The surface covered on the target, a viral tail collar fiber, was the exposed edge of a β-strand and the hydrophobic patch beside it. Along the strand, nonpolar side chains lay between glutamates, offering a partner both close packing and charge pairing. No experimental measurements were used; the structures and binding effects alike were computational predictions.

The target sequence: MITDTLRNLIVDYIVTQVVGGDLGLGGNSASPNATTLDVPLSLSASNYTISAVATDENVLEIKMVVPFGNITGKTIREMGVFDDASFTNMLTRINFDGVGPFSATGDLEILIIMEVE

The starting minibinder, of 68 residues: EDILDFEKPEGEGILFRIYIPQKNEDPQTIYNIFLYIDLEGNETKEMRKYILTKEEFEEFEKKRKKRR

The predicted pose of the binder on its target:
């Protein structure tokens, strides 16, 4: 169906597009048409790091780290990956049942391993 | 037992393996999320929570890195 060459091209392209990240408190709704997080924290670029790297021909790794101060006392239910730091285009929105709350440490790490099959 | 063992659906699509370690005191909490999206846009999602001792967490990290 799709070739290994295409899988690698997709991975390389996605790596170039992972620039911004945000977290949210949203109600864990699933929507294939979503363009924003449900309840975004609207993190500024100085309040997190996000990076992406190809780790195999069909695999990339995205790592987002949010130091405390922006997540203390919060339960995170969504994460968004964006093509710029102003959140112009949301590339993916990941919903989950909730992580947190943080009270004593403010270092949230999200490691995403994306495989193109 | 094997916290890396999510059942992967057969076929083409995009698979997300998401690890969220909360690096608290011993024991450590890890959230693992498996998300698979096929070519038709159908999603399969599973989330698991693990509470690991320091030794178990170090073993988990070694296995995860070795699978790469």
């Amino acid at each position: 169906m799709i070739t290994d060459t295409l899988r690698n091209l997709i991975v390389d392209y996605i790596v170039t597009q992972v620039v911004g990240g945000d977290l949210g408190l949203g109600g864990n709704s699933a929507s294939p048409n979503a363009t924003t997080l449900d309840v975004p924290l609207s993190l500024s670029a100085s309040n997190y790091t996000i990076s992406a790297v190809a780790t195999d021909e069909n695999v990339l790794e995205i790592k987002m780290v949010v130091p405390f101060g922006n997540i203390t006392g919060k339960t995170i239910r969504e994460m968004g990956v964006f093509d710029d730091a102003s959140f112009t285009n949301m590339l993916t929105r990941i919903n989950f049942d909730g992580v947190g709350p943080f009270s004593a440490t403010g270092d949230l790490e999200i490691l995403i391993i994306m495989e193109v099959e | 037992e094997d916290i890396l063992d999510f059942e992967k659906p057969e076929g083409e699509g995009i698979l997300f393996r998401i690890y969220i370690p909360q690096k608290n005191e011993d024991p450590q909490t890890i959230y693992n999320i498996f998300l698979y999206i096929d070519l038709e846009g159908n999603e399969t999602k599973e989330m698991r929570k693990y509470i690991l001792t320091k030794e178990e967490f170090e073993e988990f990290e070694k296995k995860r890195k070795k699978r790469r």

The binder laid its first strand against target residues Glu109 to Glu117, pairing backbone to backbone. Its Phe16, Ile18, Ile20 and Ile33 covered the patch that included the target's Ile94, Phe96, Val99 and Ile112. This design served as the initial lead, and each mutant was made from, and compared with, the current lead.

With Gly13 to Ala and Ile20 to Val, both in the binder's first strand, the binder was predicted to hold the target less firmly. Gly13 had formed a backbone hydrogen bond with the target's Glu117, and Ile20 had rested against its Val99 and Ile110. The mutant could not be placed reliably. Crowding at position 13 or poorer filling at position 20 may have been responsible, but the two were not separated.

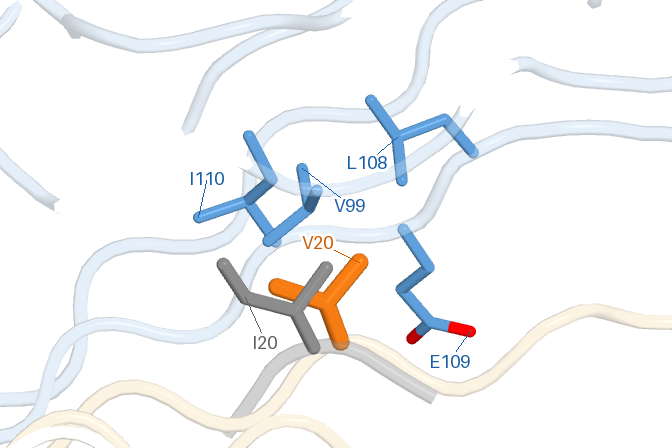
Binder Ile20 to Val near target Val99, Leu108, Glu109 and Ile110, with the old side chain gray, the new one orange and the target's residues blue. These views use one predicted model apiece and draw its polar contacts as dashes; the discussion ignores those that don't recur across predictions.

When it came to Tyr36 to Phe, in the second strand, predicted binding stayed about where it was. The tyrosine had made no steady contact, and the ring without its hydroxyl only grazed the target's Glu117. Binder Ile20 reached target Leu108, while binder Glu12 lost its hold on target Met1 and Ile2. The lead was unchanged.

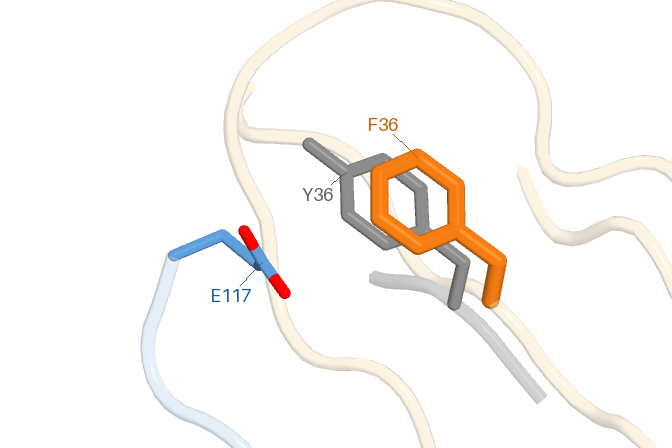
Binder Tyr36 to Phe, with target Glu117.

The mutant combining Gly13 to Lys and Lys45 to Ile seemed, in the model, to bind far less strongly than the current lead. Lys45, in the third strand, had donated a hydrogen bond to the backbone of the target's Asn95, which an isoleucine side chain cannot do, and the lysine added bulk where Gly13 had paired with the target. No dependable arrangement of the complex emerged, and neither mutation could be blamed alone.

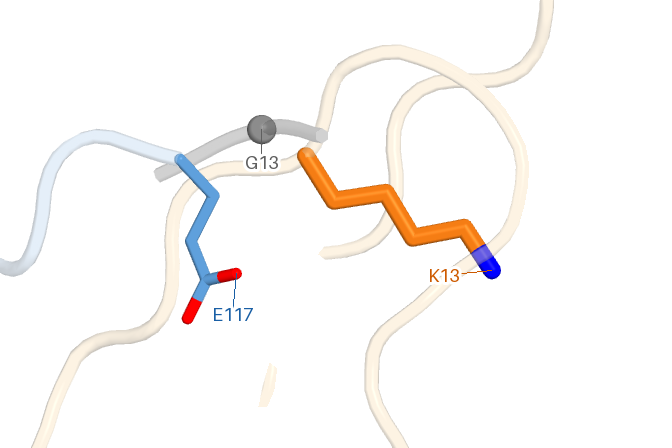
Binder Gly13 to Lys, with target Glu117.

Leu15 to Ala together with Lys45 to Arg was set aside, with weaker predicted binding. Leu15, in the first strand, had both paired with the backbone of the target's Glu115 and leaned on that residue. Alanine offered less surface, and arginine kept the charge at position 45 but changed its shape. Either might have mattered, since the binding geometry became uncertain.

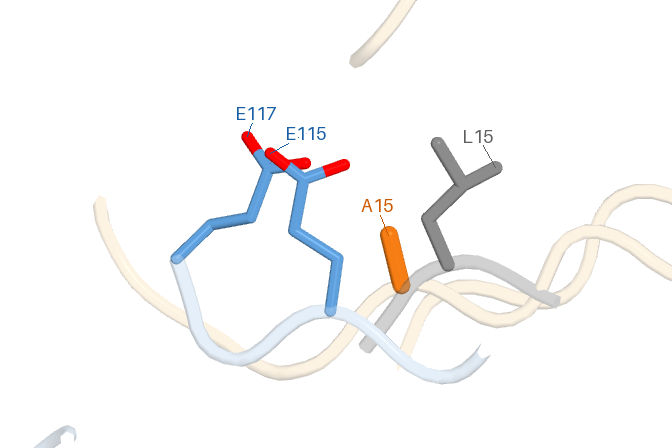
Binder Leu15 to Ala, with target Glu115 and Glu117.

The model suggested that Tyr36 to Phe with Met47 to Gln left affinity higher than before. Met47, in the third strand, had lain against the target's Phe96 and Asp97. Glutamine preserved that contact and added a hydrogen bond to the Asp97 backbone. Phe36 now settled against target Glu117, although binder Phe16 lost touch with target Ile112. Because Phe36 alone had been neutral, the glutamine was the likelier source of the gain, though it was never tried without Phe36. Both mutations were carried forward in the new lead.

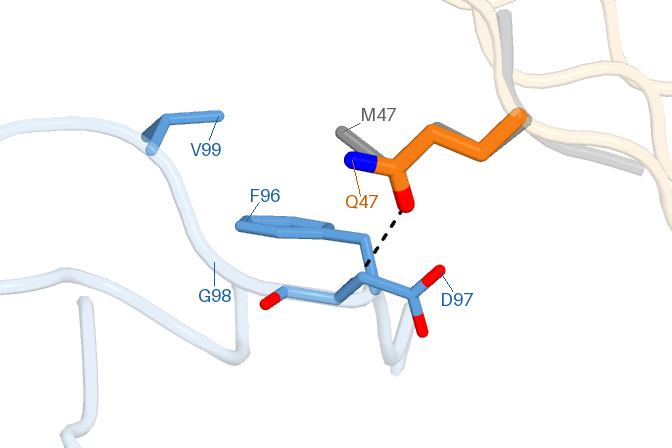
Binder Met47 to Gln, with target Phe96, Asp97, Gly98 and Val99.

For the Leu15 to Ile mutant, computed affinity held steady. The backbone bond to the target's Glu115 survived, while the side chain shifted its contact to Glu117, which binder Phe36 ceased to touch. One aliphatic residue apparently stood in for another, and the lead kept leucine.

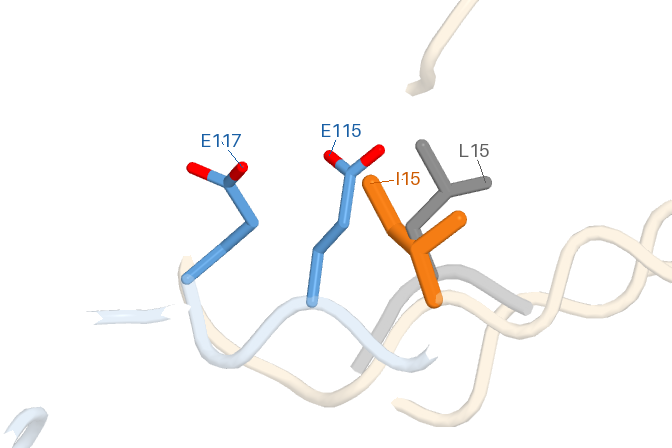
Binder Leu15 to Ile, with target Glu115 and Glu117.

With Leu15 to Tyr, the binder was expected to hold the target less firmly. Tyrosine retained both the backbone bond and the packing at the target's Glu115, and binder Lys8 even gained salt bridges to Glu115 and Glu117. The contacts did not explain the loss, though a large polar ring may have suited the site less well than leucine or isoleucine.

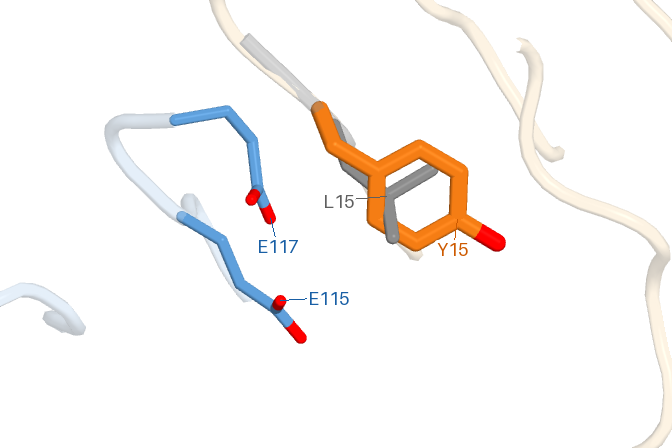
Binder Leu15 to Tyr, with target Glu115 and Glu117.

As for Ile14 to Lys, modelled binding got worse. This first-strand isoleucine had touched the target's Met114 in the starting design, and with lysine the binder had no well-defined position. A charge was probably unwelcome beside that nonpolar side chain, despite the glutamates nearby.

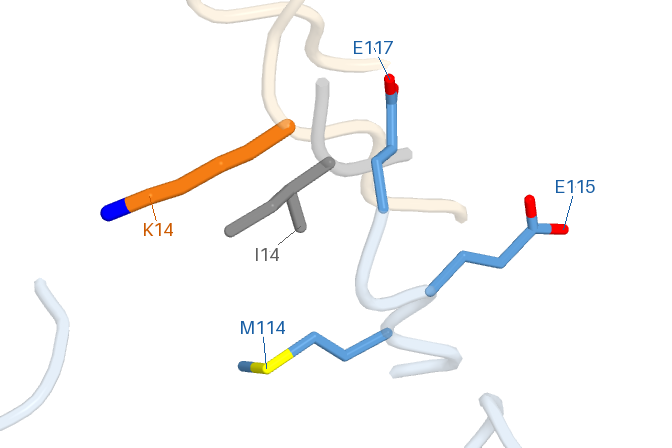
Binder Ile14 to Lys, with target Met114, Glu115 and Glu117.

The Glu12 to Asn mutant appeared in the prediction to bind about as strongly as the current lead. From the loop before the first strand, Glu12 had touched the target's Met1, Ile2 and Glu117, hydrogen-bonded to the Ile2 backbone and formed a salt bridge with Arg7. Asparagine engaged only Glu117, now with a hydrogen bond to its backbone, and binder Ile20 slipped off target Phe96. The links to the target's amino terminus thus looked dispensable, although the lead retained Glu12.

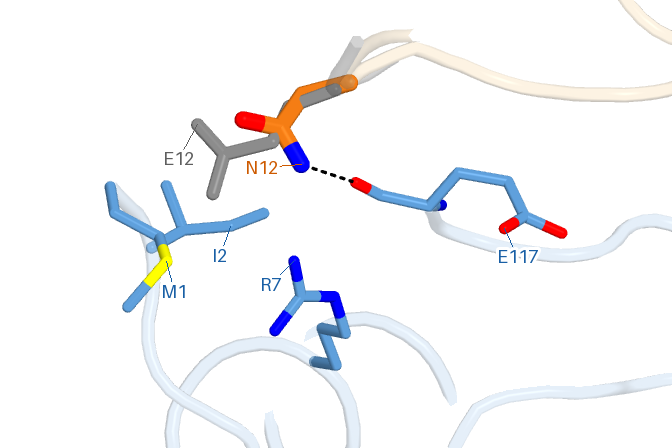
Binder Glu12 to Asn, with target Met1, Ile2, Arg7 and Glu117.

Lys8 to Glu was dropped, as it was predicted to bind less well. The loop lysine had lain against the target's Glu117, whereas glutamate found no steady partner. Repulsion from this acidic end of the target strand was a plausible cause, and a new contact between binder Ile14 and target Val116 did not compensate.

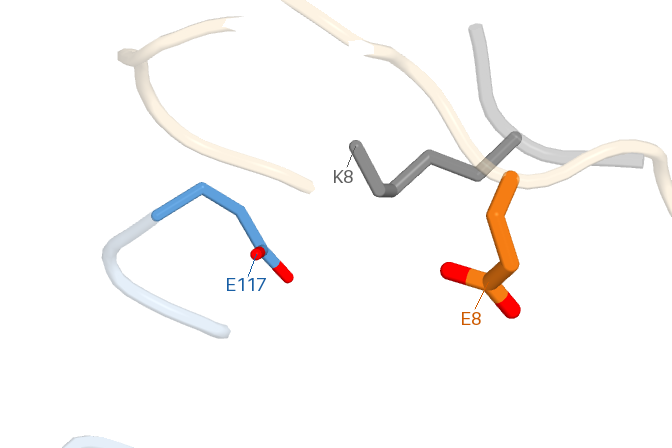
Binder Lys8 to Glu, with target Glu117.

The model suggested that Lys45 to Ala left affinity far lower than before. Alanine could not supply the hydrogen bond to the backbone of the target's Asn95, and the complex was no longer modelled with confidence. This single mutation showed the importance of the lysine, whose replacement may also have hurt the earlier mutants carrying isoleucine or arginine there.

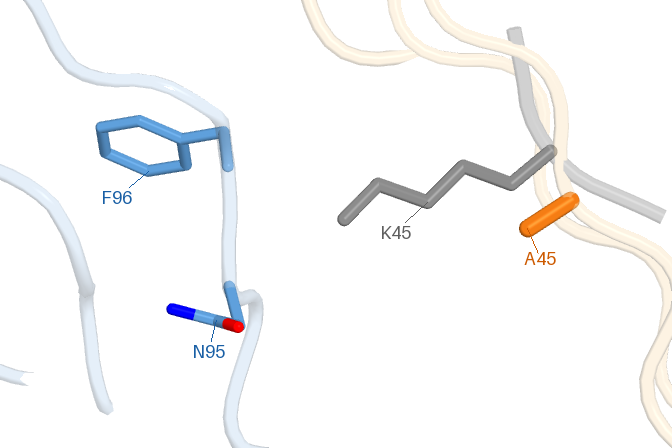
Binder Lys45 to Ala, with target Asn95 and Phe96.

For the Phe6 to Tyr mutant, predicted affinity improved. Neither residue, in the binder's opening loop, made steady contact with the target, so the interface offered no explanation. The added hydroxyl may have acted on the binder's own conformation. Tyr6 joined Phe36 and Gln47 in the current lead.

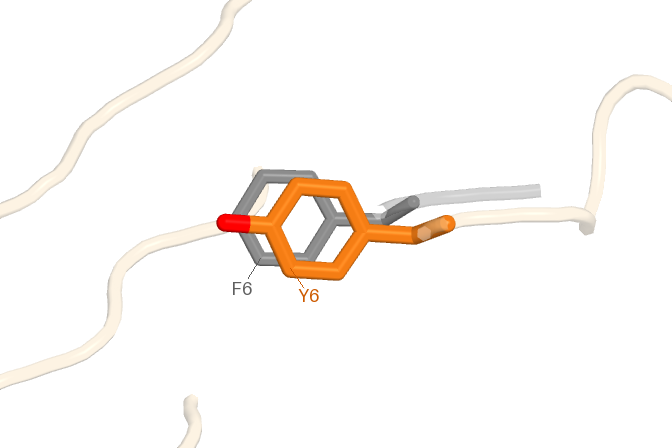
Binder Phe6 to Tyr, with no target residue close enough to be drawn.

With Pro21 to Lys, the binder was computed to hold the target far more firmly. Proline, late in the first strand, had merely rested against the target's Glu109 and had no amide hydrogen to donate. Lysine kept that contact and added a backbone hydrogen bond and a salt bridge to the same residue. Next to it, binder Gln22 gained hydrogen bonds to the backbones of target Ser103 and Gly106, and closed against Gly106. The mutation probably extended the strand pairing while matching the local charge, and it was carried forward.

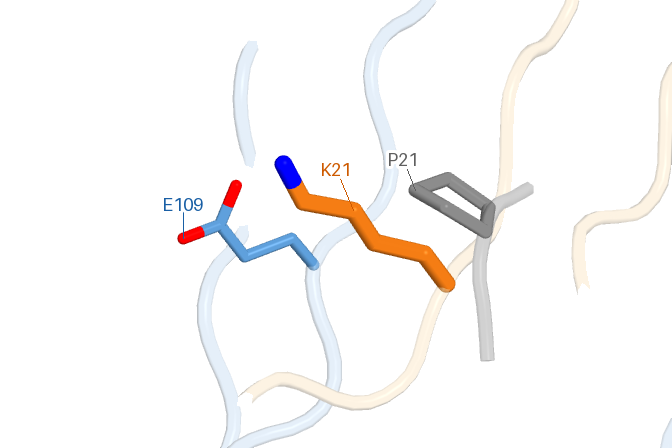
Binder Pro21 to Lys, with target Glu109.

When it came to Gln22 to Ser, predicted binding got much worse. Serine still touched the target's Phe102 but lost the contacts with Ser103 and Gly106, presumably being too short to span the gap to that loop. Salt bridges from binder Lys45 to target Asp97 and from binder Arg68 to target Asp56 also disappeared, and renewed contact between binder Phe16 and target Ile112 did not make up for them.

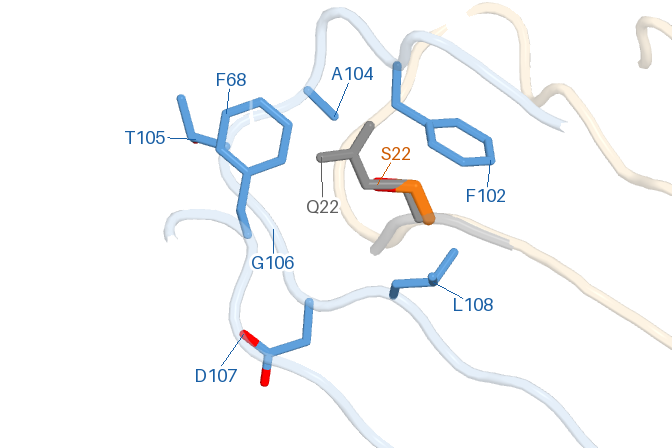
Binder Gln22 to Ser, with target Phe102 and the nearby Ala104 to Leu108.

The mutant bearing Glu12 to Pro and Lys23 to Arg seemed, by computation, to bind about as strongly as the current lead. Proline gave up the links to the target's amino terminus and only brushed Glu117. Arginine, just past the first strand, kept the lysine's salt bridge to target Glu109 and backbone bond to Asp107, but lost the bond to Gly106. It reached target Val65 while approaching the like charge of Lys63, and binder Arg68 lost its bridge to target Asp56. Gains and losses may have cancelled, and neither mutation was adopted.

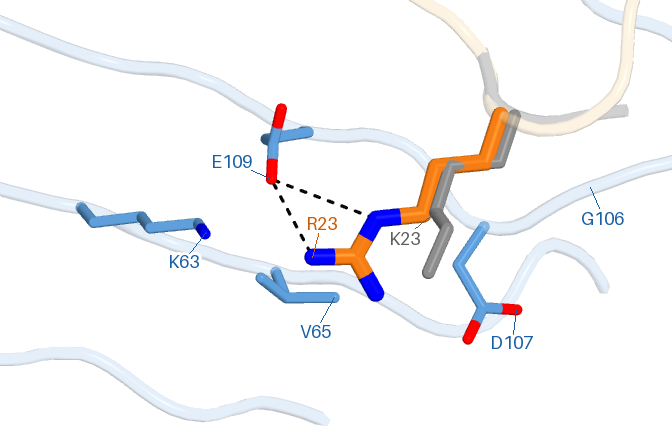
Binder Lys23 to Arg, with target Lys63, Val65, Gly106, Asp107 and Glu109.

Arg64 to Gln, in the binder's helix, brought no appreciable gain or loss in predicted binding. Arginine had lain against the target's Leu111, which glutamine scarcely reached. Binder Tyr19, Lys45 and Gln47 also gave up contacts with target Ile113, Asp97 and Gly98, respectively. These interactions apparently contributed little, and the lead stood.

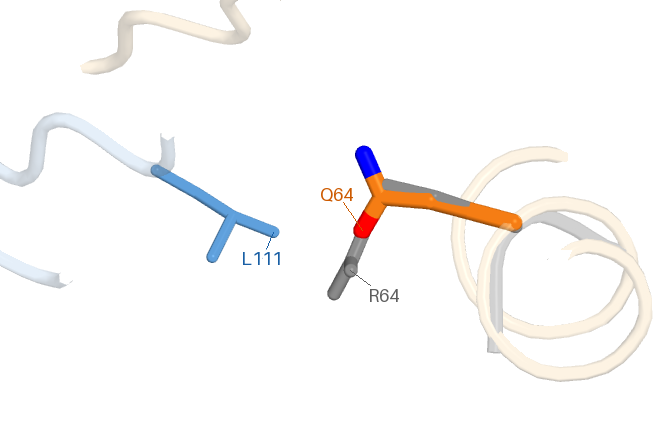
Binder Arg64 to Gln, with target Leu111.

The best design overall carried Phe6 to Tyr, Pro21 to Lys, Tyr36 to Phe and Met47 to Gln. It had a confidently modelled interface and was predicted to bind far better than the starting design.

Its sequence: EDILDYEKPEGEGILFRIYIKQKNEDPQTIYNIFLFIDLEGNETKEQRKYILTKEEFEEFEKKRKKRR

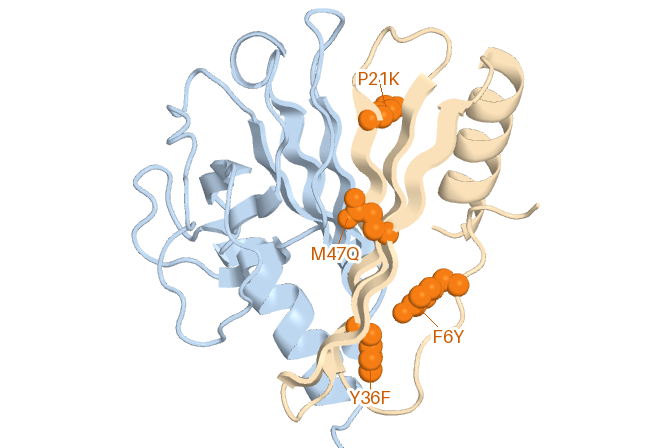
The whole final complex, with the target pale blue, the binder pale orange and the side chains that differ from the start as orange spheres.

The predictions favored a binder strand paired with the target from Glu109 to Glu117, with nonpolar residues such as Phe16, Ile18 and Ile20 over the adjoining patch. They favored lysine at binder position 21 facing target Glu109, glutamine at 22 reaching the backbone of the Ser103 to Gly106 loop, and lysine at 45 bonding to the Asn95 backbone. Leucine or isoleucine suited position 15, and tyrosine suited position 6 for no evident reason. Gln47, bonded to the target's Asp97 backbone, helped in the company of Phe36, while positions 12 and 64 tolerated change. The features to avoid in the binder were proline at 21, short side chains at 22 or 45, lysine at 14, tyrosine at 15 and an acid at 8. Replacing Gly13 also looked risky, though it was never tried alone.